Biochemist: The target is an anti-sigma factor antagonist from Pseudomonadota: MKIETKEVNDIVIFELDGEVDLETSPTLRKNLLKHVNVGKSVIVGMNGVAYIDSSGIASLVEAYQTSRRNSSGFVLAAISDSAMRVLQLARLDKVFTIQATIDDAVRSLNS

The starting antibody Fv, numbered sequentially along each chain, is: VH: QITLKESGPTLVKPTQTLTLTCTFSGFSLSTSRVYVSWIRQPPGKALEWLALISRSDTTLNNPSLKSRLTVTKDTSKNQVVLTMTNMDPVDTATYYCARIYGGIEFDYWGQGTLVTVSS VL: DIQMTQSPSSLSTSVGDRVTITCRASQGILIFLAWYQQKPGKAPKLLIYEASSLQSGVASRFSGSGSGTDFTFTISSLQPEDVATYFCQQFFGGTFTFGQGTKLEIK

Predicted complex (target, then binder):
Amino acid sequence: MKIETKEVNDIVIFELDGEVDLETSPTLRKNLLKHVNVGKSVIVGMNGVAYIDSSGIASLVEAYQTSRRNSSGFVLAAISDSAMRVLQLARLDKVFTIQATIDDAVRSLNS
Amino acid sequence: QITLKESGPTLVKPTQTLTLTCTFSGFSLSTSRVYVSWIRQPPGKALEWLALISRSDTTLNNPSLKSRLTVTKDTSKNQVVLTMTNMDPVDTATYYCARIYGGIEFDYWGQGTLVTVSS
Amino acid sequence: DIQMTQSPSSLSTSVGDRVTITCRASQGILIFLAWYQQKPGKAPKLLIYEASSLQSGVASRFSGSGSGTDFTFTISSLQPEDVATYFCQQFFGGTFTFGQGTKLEIK
Repeated sequence: MKIETKEVNDIVIFELDGEVDLETSPTLRKNLLKHVNVGKSVIVGMNGVAYIDSSGIASLVEAYQTSRRNSSGFVLAAISDSAMRVLQLARLDKVFTIQATIDDAVRSLNS
Repeated sequence: QITLKESGPTLVKPTQTLTLTCTFSGFSLSTSRVYVSWIRQPPGKALEWLALISRSDTTLNNPSLKSRLTVTKDTSKNQVVLTMTNMDPVDTATYYCARIYGGIEFDYWGQGTLVTVSS
Repeated sequence: DIQMTQSPSSLSTSVGDRVTITCRASQGILIFLAWYQQKPGKAPKLLIYEASSLQSGVASRFSGSGSGTDFTFTISSLQPEDVATYFCQQFFGGTFTFGQGTKLEIK
């Protein structure tokens, strides 16, 4: 799994590519928590994520919960159909803010 | 047909090192999202996860035991090897190897092997 | 790490009865919980994953439900072959943890 990171103002944008599973989720968790722990808003771009399992979902949820405690934003963007189905099974499509594009996610955090 | 089988000594003295081999068939560790894990069960007690290994030699270890555990593999032989140092009578348990394929659940288990640690 | 507490620890009931076993996580784990059956001297067998999904080849009398911290495992009509210990398992907090088990017997 490859993670590209970019910061614009106080928003950190992650672009993920590959599979998010038991092997890769610890790295994802560490990168997400690094920024949400200091109160930055985070966008997770998932266009390159064709597979995510419960371990990957757990990393996203922990980061989301931390962002809520710090009153910062947490938005998922550009989710594939397969990843969306996993979120829907876990009923997280009602929990996460989900936007079609990274640009939409940036706008949602600025309003 | 997916099978796993544990092999190794059944009696170990305190302070010795335990080495167990998991031999499996019907799947390969070279496959993405496949993990082989070691789990133990002391008599009459809950299961305790020990460690797992992936195709890329990435390992996850139970933090309470990680200084004692080494997991290695031989993908061509379909084997995963657990080494556990400084055995103590409290380590007496049935040791299982088990598979994960996509997710966090153990879908296939070996029969287990009872390892007794006593002087 | 996340502790899993099962209740009851043991249960004795009659063939045909509905059996309910609960598992509670010390922190929220969403739906990422599995249920196993273990017969004496045998390896565990996966029954249910993701709280409510039935593993292939598992009888439909077994079911699971719940999310967050509270989970329920049900046998709709107990059969003689269901005598076993049942336990839950999670991996949400970075380590695998298992419930202590519920021993199920027939009167």

Structural biologist: All structures and outcomes here come from computation, not from experiment.

Biochemist: Does heavy-chain R33H make it a weaker binder?

Structural biologist: No, it is predicted to be stronger. Arg33 forms a salt bridge with target Glu19 and lies against Tyr51. Histidine gives up the bridge but still touches both, and adds a hydrogen bond to target Asp21. The compact ring may fit this acidic patch better. The edit enters the template, our best design so far.

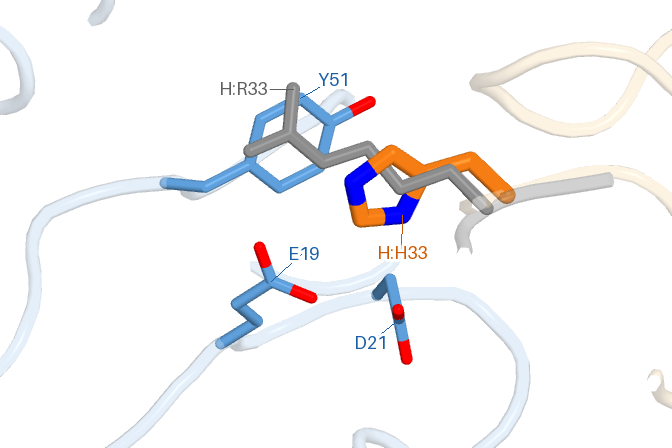
Heavy-chain R33H, with the old side chain gray, the new one orange, and target Glu19, Asp21 and Tyr51 blue. These views use one predicted model apiece and draw its polar contacts as dashes; only those that persist from model to model count as bonds in the text.

Biochemist: If we swap in heavy-chain S32R, does the binder hold on any differently?

Structural biologist: Not really; predicted binding is about the same. Ser32 has no stable contact, while arginine reaches target Glu19. Perhaps the cost of pulling the charges out of water offsets that salt bridge. The template keeps serine.

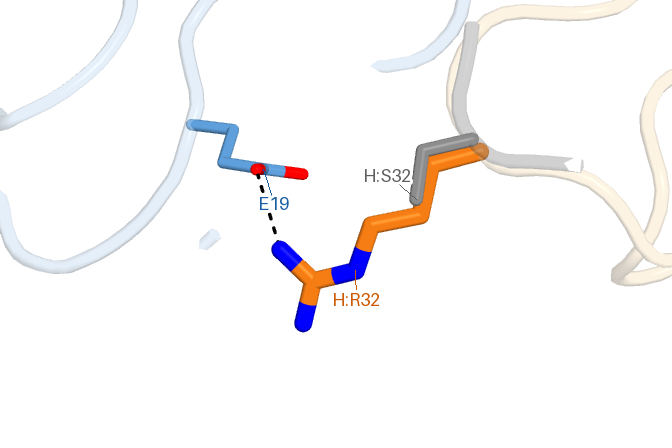
Heavy-chain S32R beside target Glu19.

Biochemist: Does light-chain G93K improve binding, or is it a liability?

Structural biologist: Neither; it is modelled as neutral. Glycine's backbone hydrogen bond to target Glu62 gives way to lysine resting against that residue, with no salt bridge despite the opposite charges. Glycine stays.

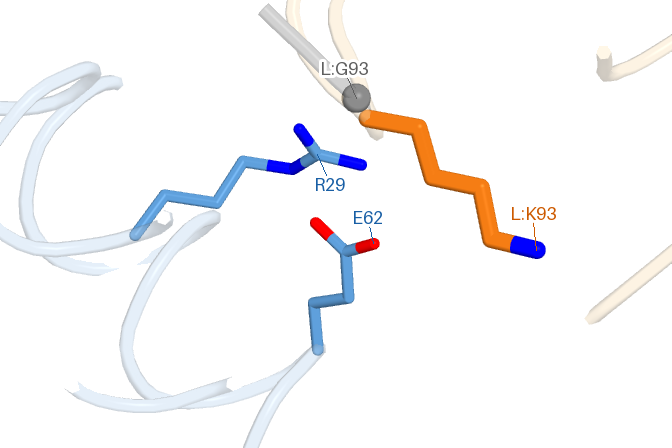
Light-chain G93K with target Arg29 and Glu62.

Biochemist: Tell me plainly whether light-chain L30F helps or harms.

Structural biologist: It helps predicted binding greatly and joins the template. Leucine touches target Val61 and Leu92, whereas phenylalanine here touches only Leu92. Light-chain Phe32 gains target Ala58, and heavy-chain Gly103 loses its backbone hydrogen bond to target Asp53. A larger ring may suit this hydrophobic surface, but the contacts don't explain so large a gain.

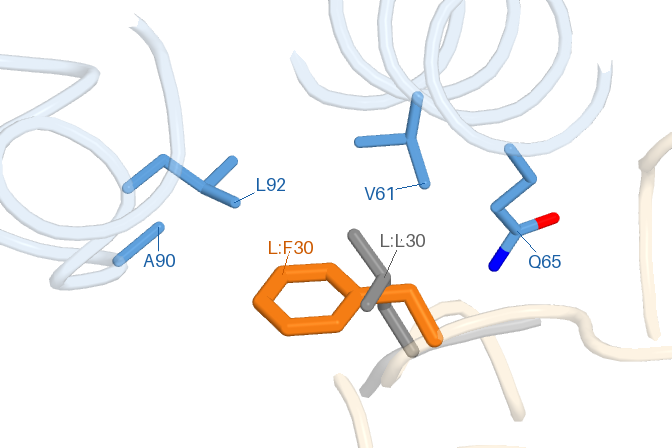
Light-chain L30F with target Val61, Gln65, Ala90 and Leu92.

Biochemist: Does light-chain F32M + F91D + G93L weaken binding?

Structural biologist: Yes, the prediction is far weaker, so the template stands. Met32 keeps target Ile57 but loses Ser54 and Ala58. Asp91 gives up target Leu22 and Ser55, and Leu93 replaces the hydrogen bond to target Glu62 with packing. A charge beside hydrophobic Leu22 is plausibly costly, though no single edit can be blamed.

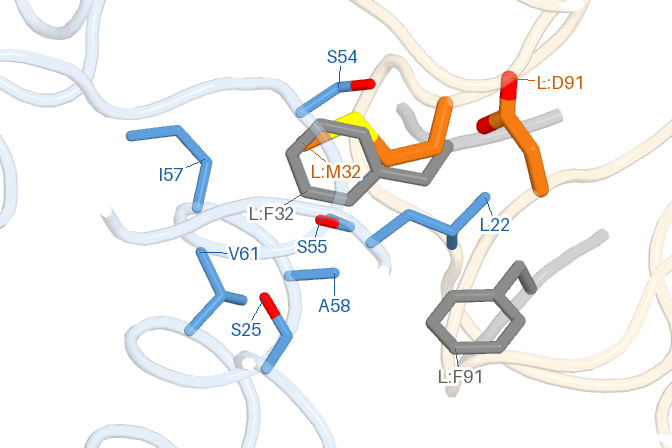
Light-chain F32M + F91D with target Leu22, Ser54, Ser55, Ile57 and Ala58.

Biochemist: With heavy-chain S54G, does the hold change?

Structural biologist: Not appreciably, in the model. Serine's hydrogen bond and packing with target Glu23 vanish, as do those of heavy-chain Thr58. Heavy-chain Ser56 still bonds to that glutamate, which may be enough. The template is unchanged.

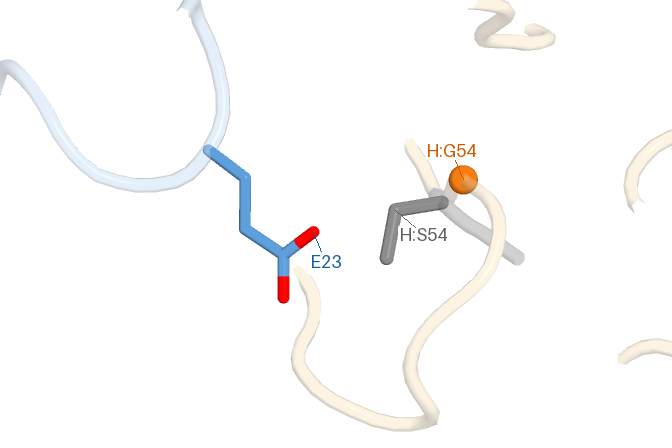
Heavy-chain S54G beside target Glu23.

Biochemist: Is heavy-chain S32R + E105N with light-chain F91Y an improvement or a liability?

Structural biologist: A predicted improvement, and all three enter the template. Heavy-chain Arg32 gains a salt bridge to target Glu19, although that edit alone is neutral. Light-chain Tyr91 covers target Leu22 and Ser55 as phenylalanine does. Heavy-chain position 105 has no lasting contact either way, but removing a negative charge may help against an acidic site. Nearby, heavy-chain Gly103 regains target Asp53, and heavy-chain Ile104 meets target Ser54. The credit can't be assigned to one edit.

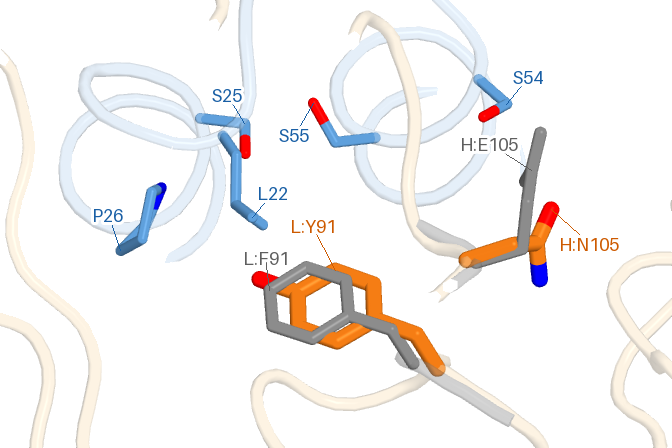
Light-chain F91Y and heavy-chain E105N with target Leu22, Ser54 and Ser55.

Biochemist: Does heavy-chain H33V + G103R with light-chain F92N help or harm?

Structural biologist: It harms computed binding severely and is set aside. Heavy-chain Val33 keeps target Tyr51 but loses Glu19 and Asp21, while heavy-chain Arg103 loses the backbone bond to target Asp53. Light-chain Asn92 only grazes the target, where phenylalanine covers Ala58, Val61 and Glu62. Heavy-chain Tyr35 also loses its hydrogen bonds to target Asp21 and Glu23, so polar and hydrophobic contacts suffer together.

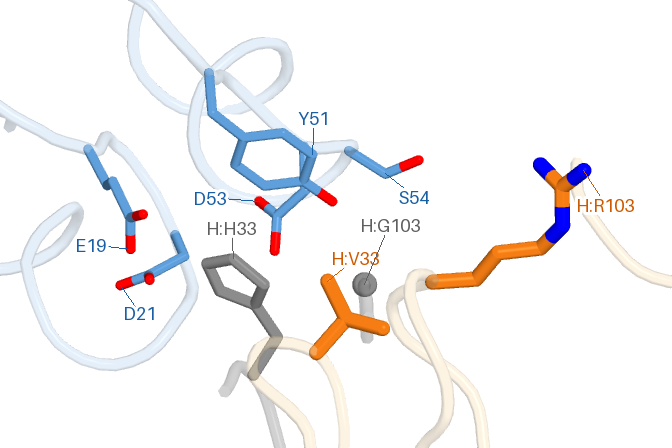
Heavy-chain H33V + G103R with target Glu19, Asp21, Tyr51 and Asp53.

Biochemist: Does heavy-chain R32M + H33N with light-chain F32L make a weaker binder?

Structural biologist: Yes, weaker by prediction. Heavy-chain Met32 touches target Glu19 without a salt bridge, and heavy-chain Asn33 keeps only target Tyr51. Neither it nor heavy-chain Tyr35 bonds to target Asp21. Light-chain Leu32 retains target Ile57 and Ala58 but loses Ser54. Extra packing by light-chain Phe30 apparently can't compensate, and the template stands.

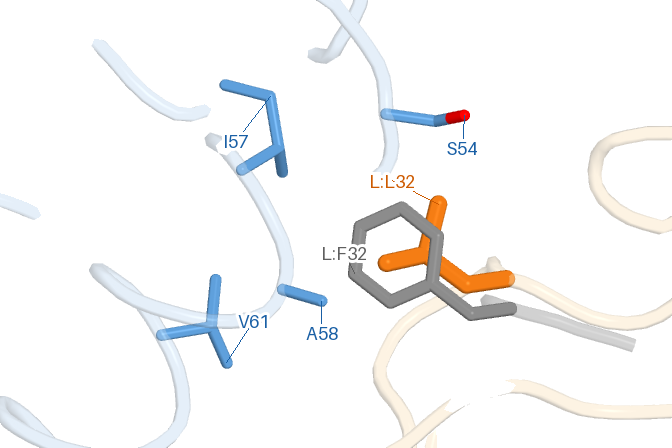
Light-chain F32L with target Ser54, Ile57, Ala58 and Val61.

Biochemist: If we swap in heavy-chain R32G, is the grip any different?

Structural biologist: Not really; the expected grip is much the same, although the salt bridge to target Glu19 disappears. Adding that bridge alone and removing it alone are both neutral, so it seems to contribute little. Arginine stays in the template.

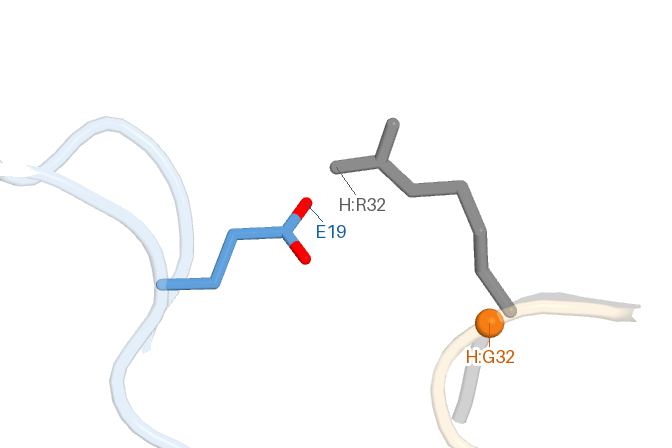
Heavy-chain R32G beside target Glu19.

Biochemist: Does light-chain F96P improve binding, or is it a liability?

Structural biologist: It's a large predicted liability, so phenylalanine stays. Its ring rests on target Leu22, a contact proline fails to make. Heavy-chain Tyr35 also loses its hydrogen bonds to target Asp21 and Glu23, suggesting that the ring helps seat this whole target loop.

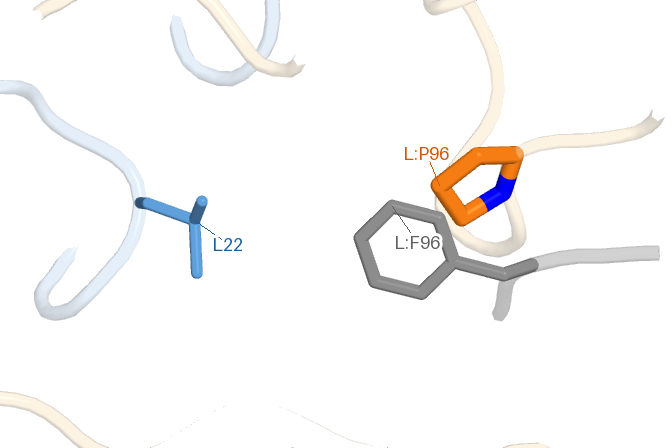
Light-chain F96P beside target Leu22.

Biochemist: Tell me plainly whether heavy-chain H33R + S54H + S56R helps or harms.

Structural biologist: It harms modelled binding and isn't kept. His54 preserves the hydrogen bond to target Glu23, and Arg56 turns its own into a salt bridge. Arg33 bridges to target Glu19, but target Asp21 loses its bonds to heavy-chain positions 33 and 35. That fits the earlier preference for histidine, though the other edits may contribute. Added salt bridges don't guarantee a gain.

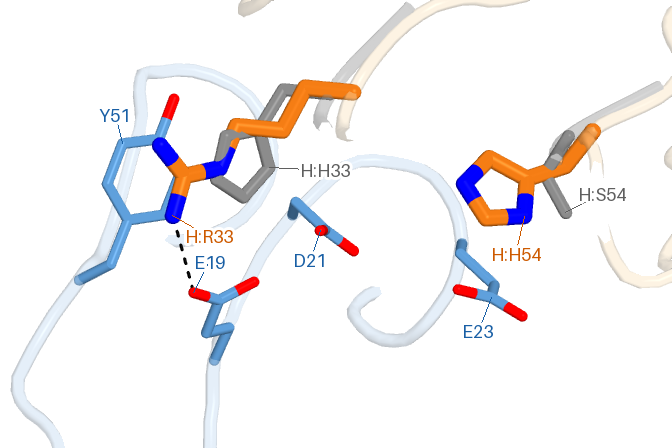
Heavy-chain H33R + S54H with target Glu19, Asp21, Glu23 and Tyr51.

Biochemist: Does light-chain F92M weaken binding?

Structural biologist: No, predicted binding is essentially unchanged. Methionine covers target Ala58, Val61 and Glu62 just as phenylalanine does, so hydrophobic bulk seems sufficient here without a ring. The template keeps phenylalanine.

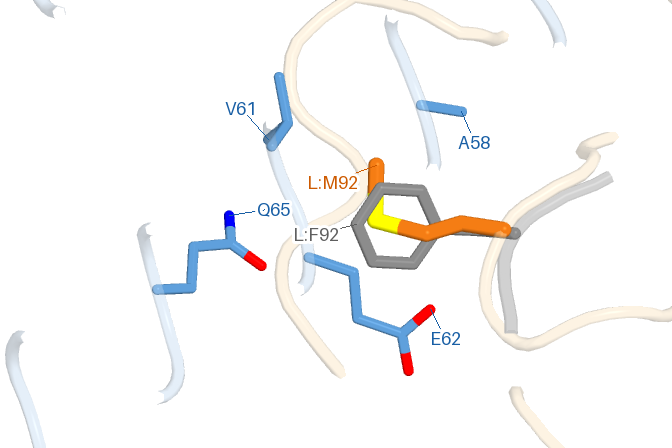
Light-chain F92M with target Ala58, Val61, Glu62 and Gln65.

Biochemist: With light-chain Y91S, does the binder hold on differently?

Structural biologist: Yes, its computed hold loosens. Tyrosine lies against target Leu22 and Ser55, while serine merely brushes Ala58. Backbone bonds from heavy-chain Gly103 to target Asp53 and light-chain Gly93 to target Glu62 also go. Serine is probably too small to fill the space, and tyrosine stays.

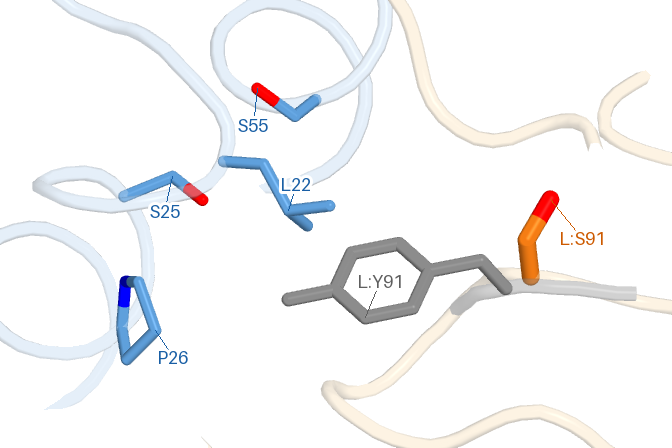
Light-chain Y91S with target Leu22, Ser25, Pro26 and Ser55.

Biochemist: Is heavy-chain S56T an improvement or a liability?

Structural biologist: Neither, by prediction. Threonine also carries a hydroxyl and keeps the hydrogen bond to target Glu23, while its extra methyl finds no new contact. The template retains serine.

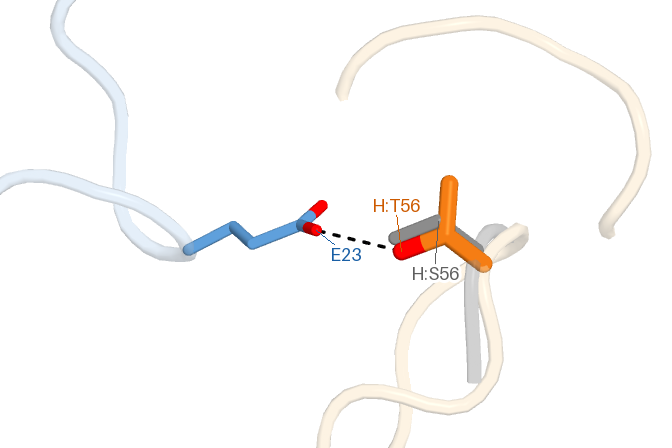
Heavy-chain S56T beside target Glu23.

Biochemist: Does light-chain F32S help or harm?

Structural biologist: It harms predicted binding greatly and is dropped. Phenylalanine spans target Ser54, Ile57 and Ala58, whereas serine scarcely reaches Ser54. Across the interface, heavy-chain His33 shifts its hydrogen bond from target Asp21 to Glu19, and heavy-chain Tyr35 loses target Glu23. The ring may steady the whole binder against this helix.

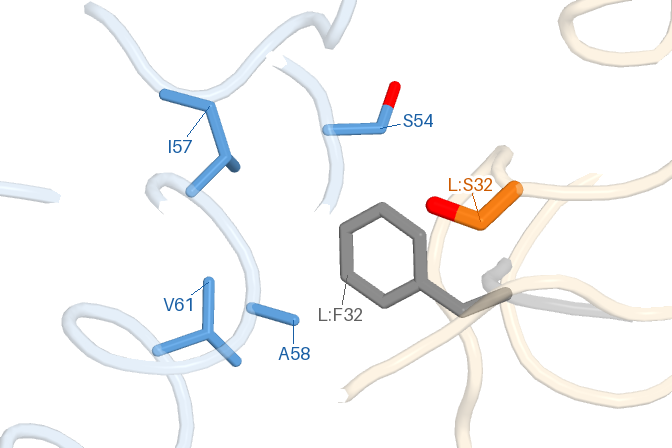
Light-chain F32S with target Ser54, Ile57, Ala58 and Val61.

Biochemist: Does light-chain F30A make a weaker binder?

Structural biologist: Yes, it is expected to be weaker. In this template phenylalanine contacts target Val61 and Leu92, while alanine only skims Ala90. With leucine also ranking below phenylalanine, this patch appears to reward a large hydrophobic side chain. Phenylalanine stays.

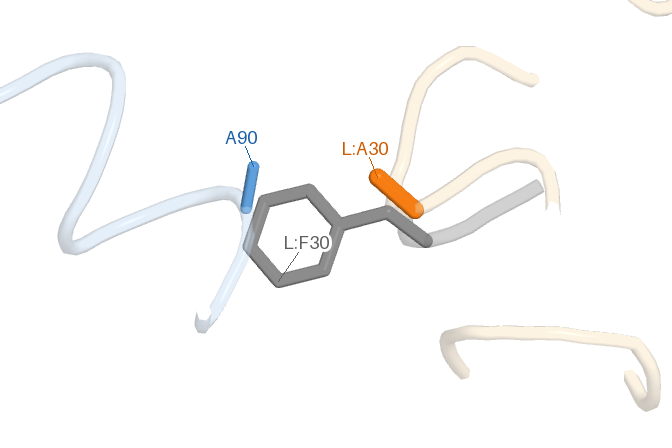
Light-chain F30A near target Ala90, with the old binder laid onto the new pose.

Biochemist: Which design is best overall?

Structural biologist: The one with heavy-chain S32R + R33H + E105N and light-chain L30F + F91Y. It is predicted to bind far better than the start, with a confidently modelled interface: VH: QITLKESGPTLVKPTQTLTLTCTFSGFSLSTRHVYVSWIRQPPGKALEWLALISRSDTTLNNPSLKSRLTVTKDTSKNQVVLTMTNMDPVDTATYYCARIYGGINFDYWGQGTLVTVSS VL: DIQMTQSPSSLSTSVGDRVTITCRASQGIFIFLAWYQQKPGKAPKLLIYEASSLQSGVASRFSGSGSGTDFTFTISSLQPEDVATYFCQQYFGGTFTFGQGTKLEIK

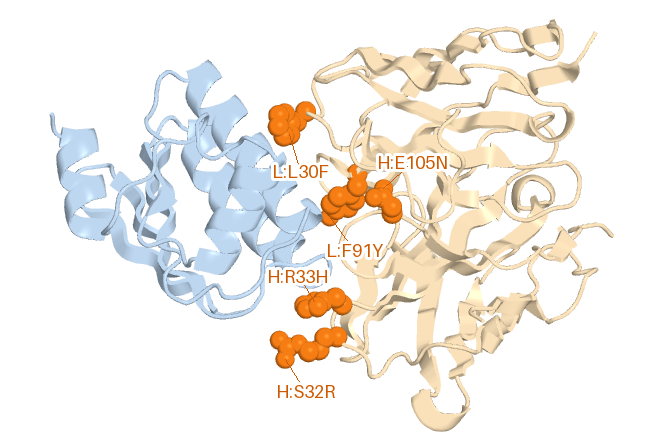
The whole final complex, with the target pale blue, the binder pale orange and side chains that differ from the start as orange spheres.

Biochemist: What does this target want from a binder?

Structural biologist: The predictions favor large hydrophobic side chains on the light chain: Phe30 against target Val61 and Leu92, Phe32 along the target helix from Ser54 to Ala58, and Phe96 with an aromatic residue at 91 around target Leu22. Light-chain position 92 accepts phenylalanine or methionine.

On the heavy chain, they favor His33 and Tyr35 hydrogen bonding to target Asp21, though the tyrosine's role is inferred from contacts alone. Small hydroxyl residues suit target Glu23, with some latitude at heavy-chain 54 and 56. Heavy-chain 32 seems to matter little, and Asn105 on that chain is favored only as part of a combination.

They argue against replacing the light-chain rings with small or charged residues, and against trading the hydrogen bonds to target Asp21 for salt bridges nearby.